# Nanobody edits against the RQC P-site tRNA stabilizing factor

The target was the RQC P-site tRNA stabilizing factor, a small bacterial protein involved in ribosome-associated quality control. Its site comprised a positively charged loop, an adjoining helix and a neighbouring surface of strands and loops.

Target sequence: MRLDKFMKVARLSKRRTVAKEALEAGRVLRAGHTLKPGYQVKSGDELEIHYARRIVTVRVLAVPERPGVRTDPATLYEVIAERAEDDLPPL

Starting nanobody sequence: QVQLQESGGGLVQAGGSLRLSCAASGSISSVISMGWYRQAPGKQREFVAISELLATEYAGSVKGRFTISRDNAKNTVYLQMNSLEPEDTAVYYCNVWLLRPEYWGQGTQVTVSA

Folding the sequences together gives this model.
């Protein structure tokens, strides 16, 4: 499954077009490398997602072949790290 | 639990402007996405605007007229609606998403008279 579609199906993004734009802007990384919208997601992938003022790292648990067949998005990934990328002032 | 407080709706003449606000409070430590949807009488709820992943998206029918903005320090999202048309008449719903779960406001009425 394409990463932009997976992000929508897993509710890592509310809109597929937003996911695609974010991927094209380099907001999603795997092992330090930016991913493209067409990246084929695999179980066990660890994705670092740079949200607005937050960085969330998820591990992919499952990649559905038919999204929308009573797939609970919560079963598709687990959150393994979260960090606020807020503009905390330097000390 | 997250509470949403919507404001800024009302009656306006065509060509006028309104600014909607939606403030999120409560257990809000992880707000990821904030956006706006609307529902006209007899129609399905439709997407208006979203702020997520340092990106914004607008429905085609409002692009260029509406502007979404967000104050992350206050967990508040705004919708500046310019050049309003009678077809923009609807109940506008704030949507806030914390990855899991998702929250909806109670809605605020926007009525645009000819």
């Amino acid at each position: 499954m394409r990463l932009d579609k997976f992000m929508k199906v897993a509710r890592l993004s509310k809109r597929r077009t937003v996911a695609k734009e974010a991927l094209e802007a380099g907001r999603v990384l795997r092992a330090g490398h930016t991913l493209k919208p067409g990246y084929q997601v695999k179980s066990g992938d660890e994705l670092e997602i740079h949200y607005a003022r937050r960085i969330v790292t998820v591990r992919v648990l499952a990649v559905p072949e038919r999204p929308g067949v009573r797939t609970d998005p919560a079963t598709l990934y687990e959150v393994i790290a979260e960090r606020a990328e807020d503009d905390l002032p330097p000390l | 639990q997250v509470q949403l407080q919507e404001s800024g709706g009302g009656l306006v003449q065509a060509g006028g402007s309104l600014r909607l606000s939606c403030a999120a409070s409560g257990s809000i430590s992880s707000v990821i996405s904030m956006g706006w949807y609307r529902q006209a009488p007899g129609k399905q709820r439709e997407f208006v605007a979203i702020s997520e992943l340092l990106a914004t998206e607008y429905a085609g029918s409002v692009k260029g007229r509406f502007t979404i903005s967000r104050d992350n320090a206050k967990n508040t999202v705004y919708l500046q609606m310019n050049s309003l048309e009678p077809e923009d008449t609807a109940v506008y719903y704030c949507n806030v998403w914390l990855l899991r779960p998702e929250y909806w406001g109670q809605g605020t009425q926007v009525t645009v008279s000819a």

All structures and outcomes were computed, so experiments might show different effects. Numbering is sequential along each chain and follows no antibody scheme. Each mutant was built from, and compared with, the best design so far, called the working design.

## CDR2 and CDR1

The E57W edit in CDR2 sharply reduced predicted binding. The glutamate had formed a salt bridge with target R15 and a hydrogen bond with target T17, whereas the mutant could not be placed reliably. Trading a complementary charge for a bulky neutral ring probably caused the loss.

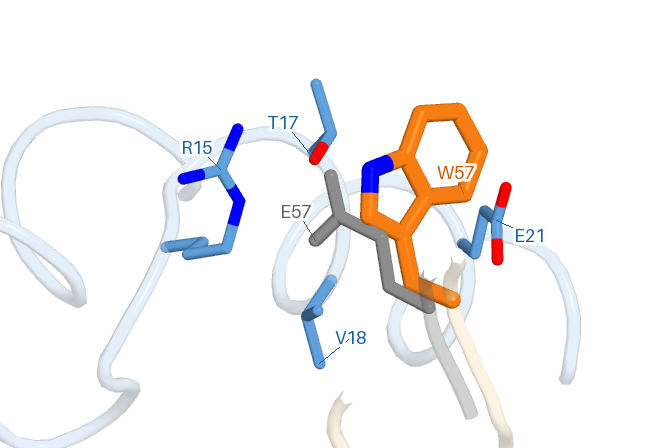
E57W, with the old side chain in gray, the new one in orange and target R15, T17, V18 and E21 in blue. Throughout, dashed lines are the polar contacts of just the one model drawn; the text goes by what most predictions agree on, which may be fewer bonds.

With A55R, also in CDR2, predicted affinity fell. The alanine had only grazed V18 and E21 on the target helix, and the mutant had no dependable binding geometry. Although arginine could in principle pair with target E21, it may have been too long or too polar here.

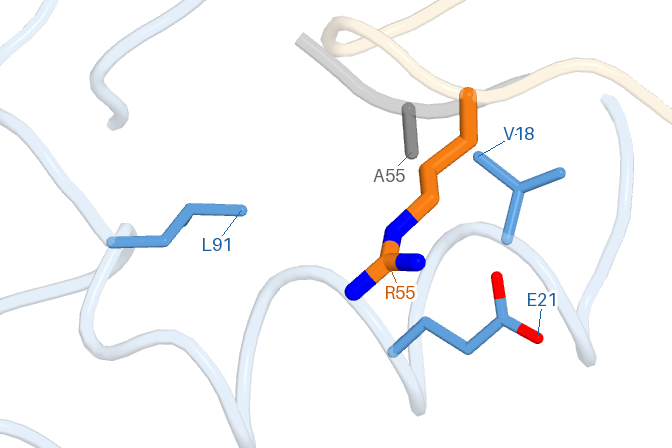
A55R beside target V18, E21 and L91.

In CDR1, S30G improved predicted binding and entered the working design. Serine had made marginal contact with target R54 and E82, and glycine kept only the first. These contacts did not explain the gain, though glycine's backbone freedom may have helped the loop settle.

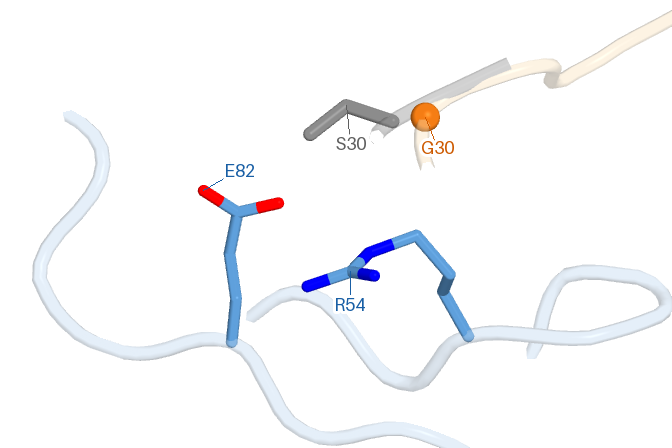
S30G with target R54 and E82.

## The CDR2 tip and CDR3

The CDR2 mutant L53F was less likely to bind, by the model. Leucine had rested against target V18, A22 and Y51. Phenylalanine left V18, kept the other two and reached target M7, R27, I49 and H50. Its broader contact brought no benefit, perhaps because the rigid ring fitted this recess awkwardly.

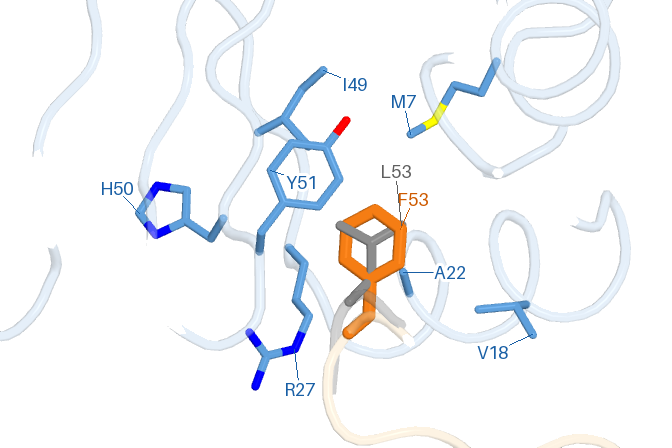
L53F among target M7, V18, A22, R27, I49, H50 and Y51.

Combining L54G in CDR2 with R100P in CDR3 reduced predicted binding. Binder position 54 exchanged side-chain contact with target R27 and A52 for a main-chain hydrogen bond with target L91. Binder R100 had lain against target A74, while proline found no lasting partner. This mutant alone could not separate the two effects.

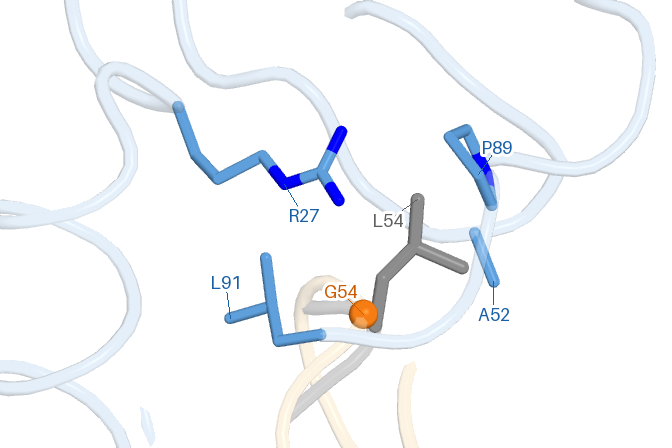
L54G near target R27, A52, P89 and L91.

On its own, R100P made predicted affinity fall steeply. The arginine that had met target A74 was gone, and the model settled on no convincing complex. Proline removes a long side chain and constrains the backbone, either of which could have disturbed CDR3. The contacts did not show why the double mutant had suffered less.

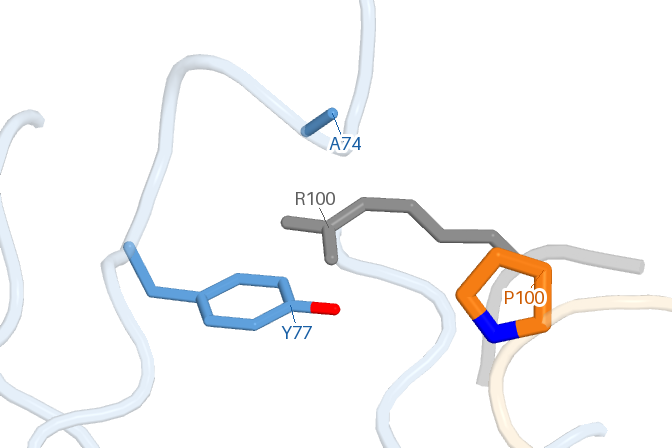
R100P with target A74 and Y77.

A mutant carrying L53I in CDR2 and N95A in CDR3 was far less likely to bind, by the model. Leucine had contacted target V18, A22 and Y51, and asparagine had hydrogen-bonded to target K14. The mutant's placement was uncertain. Alanine cannot make that side-chain bond and isoleucine branches closer to the backbone, so either edit could have contributed.

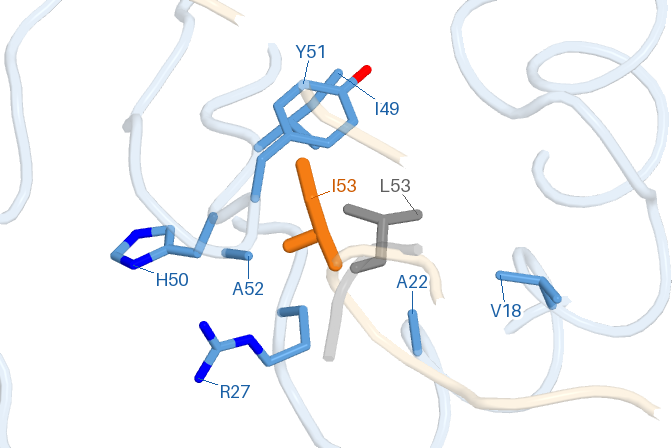
L53I, laid onto the earlier design's pose, near target V18, A22, R27 and Y51.

Predicted binding was reduced by L54G alone. Glycine again bonded to the backbone of target L91 in place of leucine's packing against target R27 and A52. Nearby, binder A55 gained contact with target E21, and binder L53 lost target V18. The new bond apparently did not repay the lost nonpolar contact.

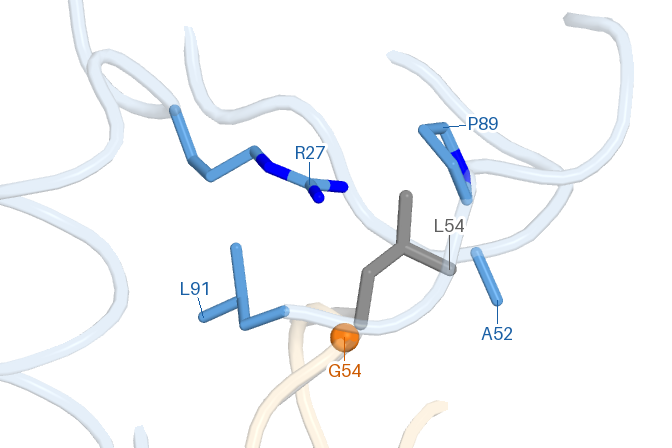
L54G beside target R27, A52, P89 and L91.

Predicted affinity rose with the CDR2 pair L53G and E57D, and both edits were carried forward. Glycine gave up leucine's packing and merely brushed target A52, while the shorter aspartate kept the salt bridge to target R15 and the contact with T17. Binder A55 now met target V18, and binder G30 and L98 made backbone hydrogen bonds to target R54, although binder Y37 and E52 lost target K14 and S13, respectively. A slimmer CDR2 may have let the nanobody reseat, but neither edit could be credited separately.

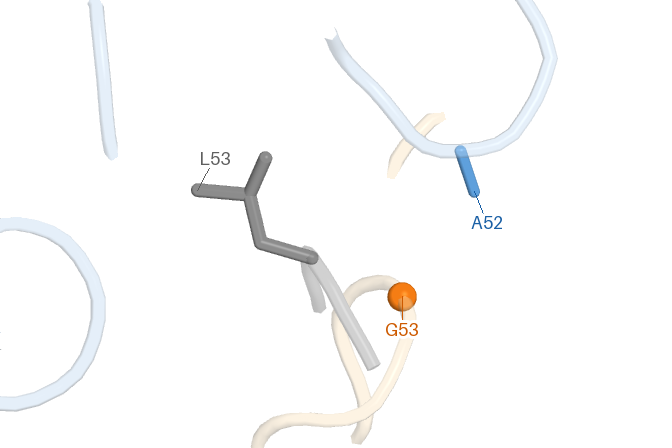
L53G near target A52, with the old binder laid onto the new pose.

## The target's basic loop and helix

The CDR3 edit W97Q greatly reduced predicted binding. Tryptophan had stretched across target R11, L12, S13 and K14, whereas glutamine offered only a hydrogen bond to K14. Among other shifts, binder L98 lost its bond to target R54. The loop seemed to need a broad ring against its backbone and the nonpolar parts of its side chains.

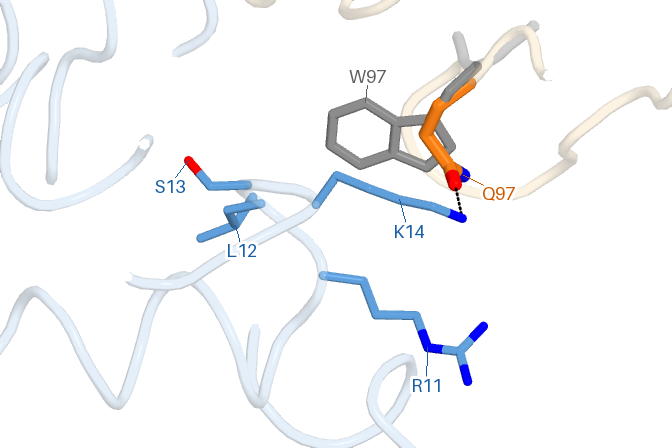
W97Q against target R11, L12, S13 and K14.

When G53F was introduced in CDR2, predicted affinity fell. Where glycine had scarcely reached the target, the ring contacted target M7, A22, R27, I49, H50 and Y51. Binder E52 regained its hydrogen bond to target S13, but binder A55 lost target V18. Phenylalanine had now trailed both leucine and glycine, suggesting that its bulk compromised neighbouring contacts.

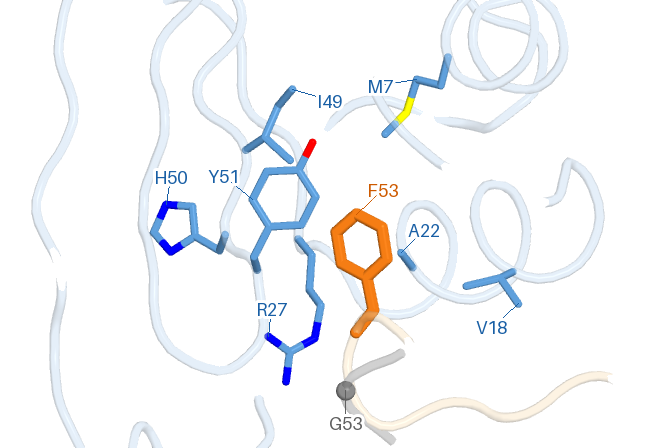
G53F among target M7, V18, A22, R27, I49, H50 and Y51.

The CDR2 mutant A55I was more likely to bind, by the model, and became the working design. Isoleucine preserved alanine's contacts with target V18 and E21 and extended to A22. A medium-sized hydrophobic side chain probably suited this partly nonpolar helix face better than the long, charged arginine tried earlier.

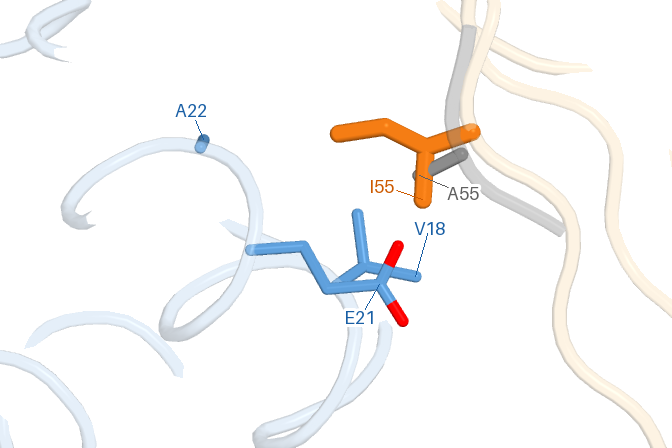
A55I against target V18, E21 and A22.

Together, W97Q and R100P in CDR3 reduced predicted binding. Tryptophan's coverage of the basic loop shrank to glutamine's packing and hydrogen bond with target K14. Arginine, which in this working design lay against target Y77 and hydrogen-bonded to it, gave way to a proline touching target A74. Both losses plausibly mattered.

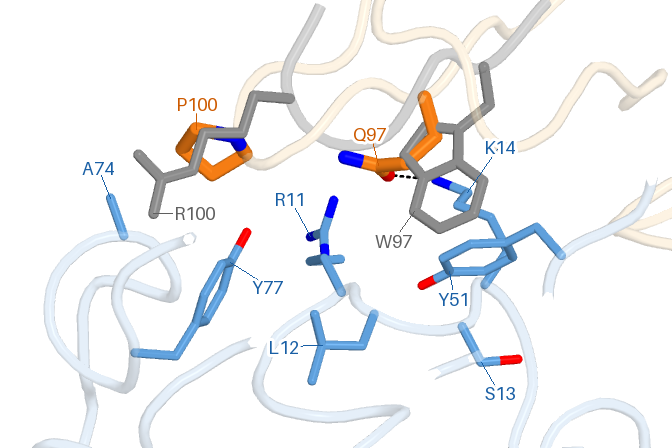
W97Q and R100P with target R11 to K14, Y51, A74 and Y77.

Applied alone to the same working design, W97Q caused a large fall in predicted affinity. Glutamine hardly reached target K14, and binder G30 and I32 lost their contacts with target R54. This reinforced the case for tryptophan along the loop, but left unexplained why the fall was smaller with R100P present.

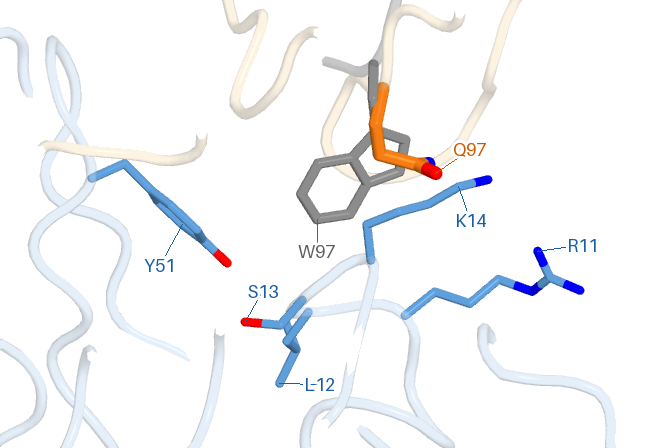
W97Q beside target R11 to K14 and Y51.

## The target's strand surface and loop charges

Predicted binding was reduced by L99F in CDR3. Leucine had contacted target L12, and phenylalanine added target Y51, V56, Y77 and V79. However, binder W97 exchanged target R11 for Y51, and binder G30 and I32 lost target R54. The larger ring may have filled the hydrophobic patch at the cost of displacing its neighbours.

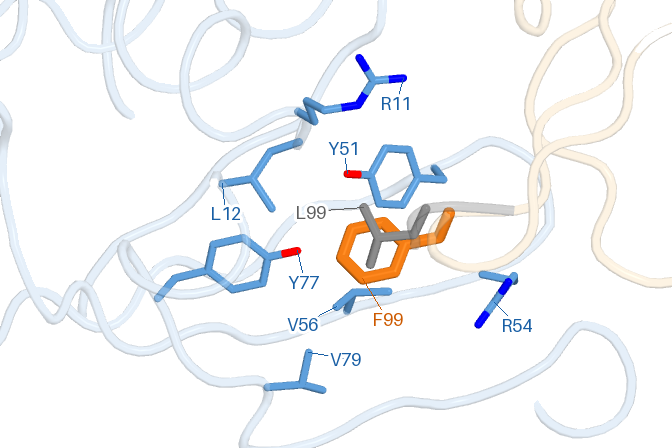
L99F among target L12, Y51, V56, Y77 and V79.

With I50V in CDR2 and N95S in CDR3, predicted affinity fell sharply. Isoleucine had lain along target K14 and R15, while valine only skimmed target R15 and V18. Serine lost asparagine's hydrogen bond to target K14, though binder Y37 gained one. Both replacements seemed too short, but their shares of the loss were unresolved.

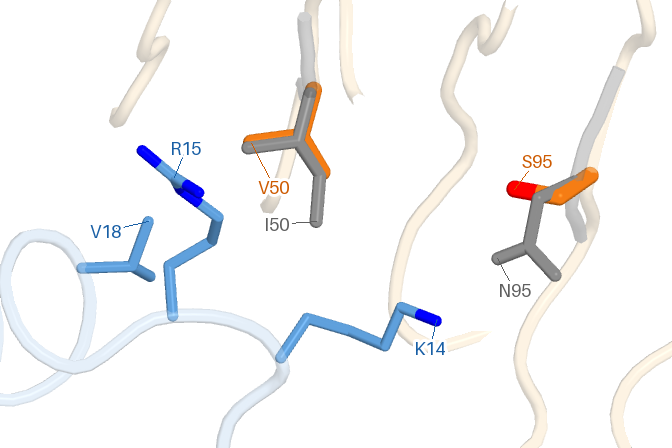
I50V and N95S near target K14, R15 and V18.

The CDR2 edit D57Q left the nanobody less likely to bind, by the model. Glutamine hydrogen-bonded to target T17 and E21 and touched V18, but the salt bridge to target R15 disappeared, as did the bond from binder L98 to target R54. As with E57W, the result suggested that negative charge mattered here, even more than extra neutral hydrogen bonds.

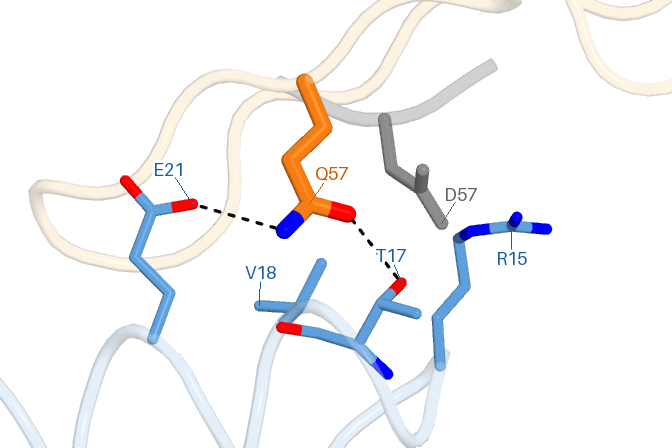
D57Q with target R15, T17, V18 and E21.

In CDR3, L99N strongly reduced predicted binding. Asparagine hydrogen-bonded to target Y77 but gave up leucine's contact with target L12, and binder I32 and L98 lost target R54. An amide is costly to strip of water, which probably made it a poor match for this hydrophobic patch.

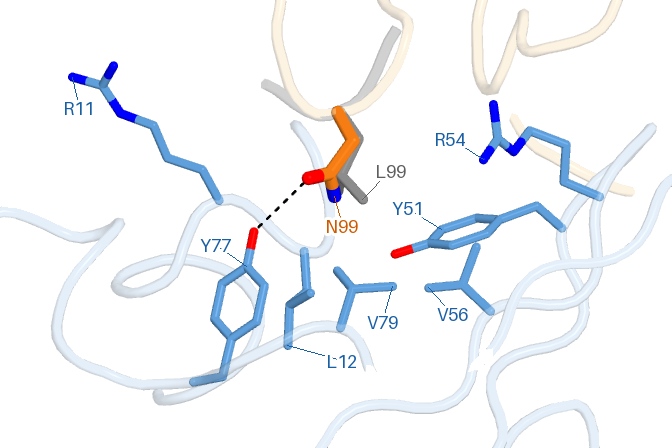
L99N near target L12, Y51, R54 and Y77.

Predicted affinity fell with the CDR3 pair L98I and R100K. Isoleucine retained only a glancing contact with target R54 in place of the backbone hydrogen bond. Lysine still lay against target Y77 but lacked arginine's hydrogen bond. Each conservative edit thus cost a polar contact, and either could have been responsible.

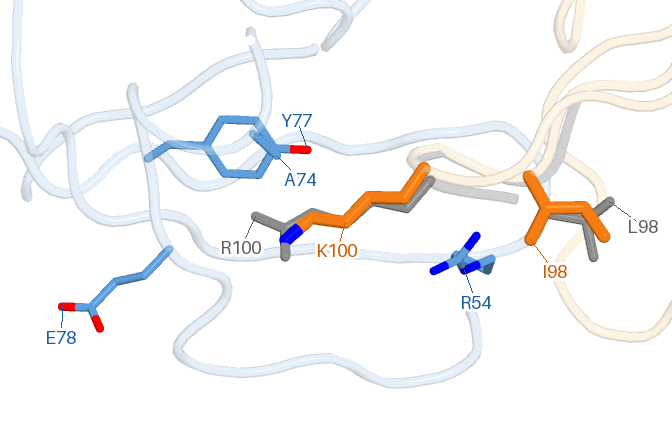
L98I and R100K with target R54, A74, Y77 and E78.

## The whole interface

The best design carried S30G, L53G, A55I and E57D. Its predicted binding was greatly improved over the starting nanobody, with moderate confidence in the modelled interface.

Final sequence: QVQLQESGGGLVQAGGSLRLSCAASGSISGVISMGWYRQAPGKQREFVAISEGLITDYAGSVKGRFTISRDNAKNTVYLQMNSLEPEDTAVYYCNVWLLRPEYWGQGTQVTVSA

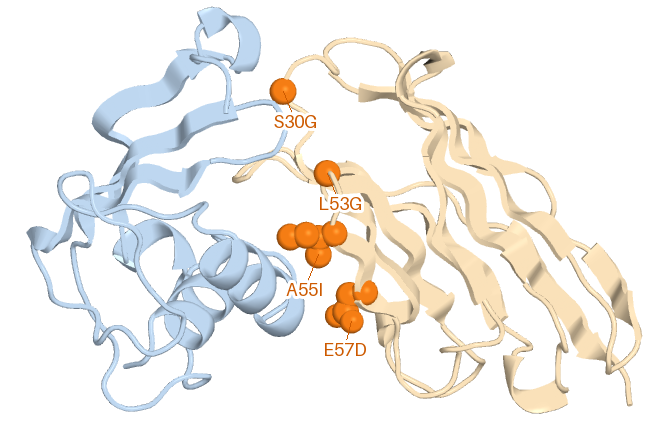
The final complex, with the target in pale blue, the binder in pale orange and side chains that differ from the start as orange spheres.

At the target's basic loop, the predictions favored a broad aromatic ring at binder position 97 and an acid at 57 to pair with target R15. Binder F47 and I50 added packing there, while binder N95 and E102 gave target K14 polar partners. Of these four, I50 and N95 were edited only in double mutants, and the others never.

Elsewhere on the binder, the predictions favored medium-sized hydrophobic side chains, with isoleucine at 55 against the target helix, leucine at 99 against target L12 and leucine retained at 54. They also favored arginine at 100 beside target Y77, glycine at 30, and glycine at 53 together with D57, an arrangement that offered backbone hydrogen bonds to target R54.

They disfavored phenylalanine at binder positions 53 and 99, arginine at 55, neutral residues at 57, amides at 97 and 99, and proline at 100. Added contacts often failed to improve predicted binding when established ones were lost in exchange.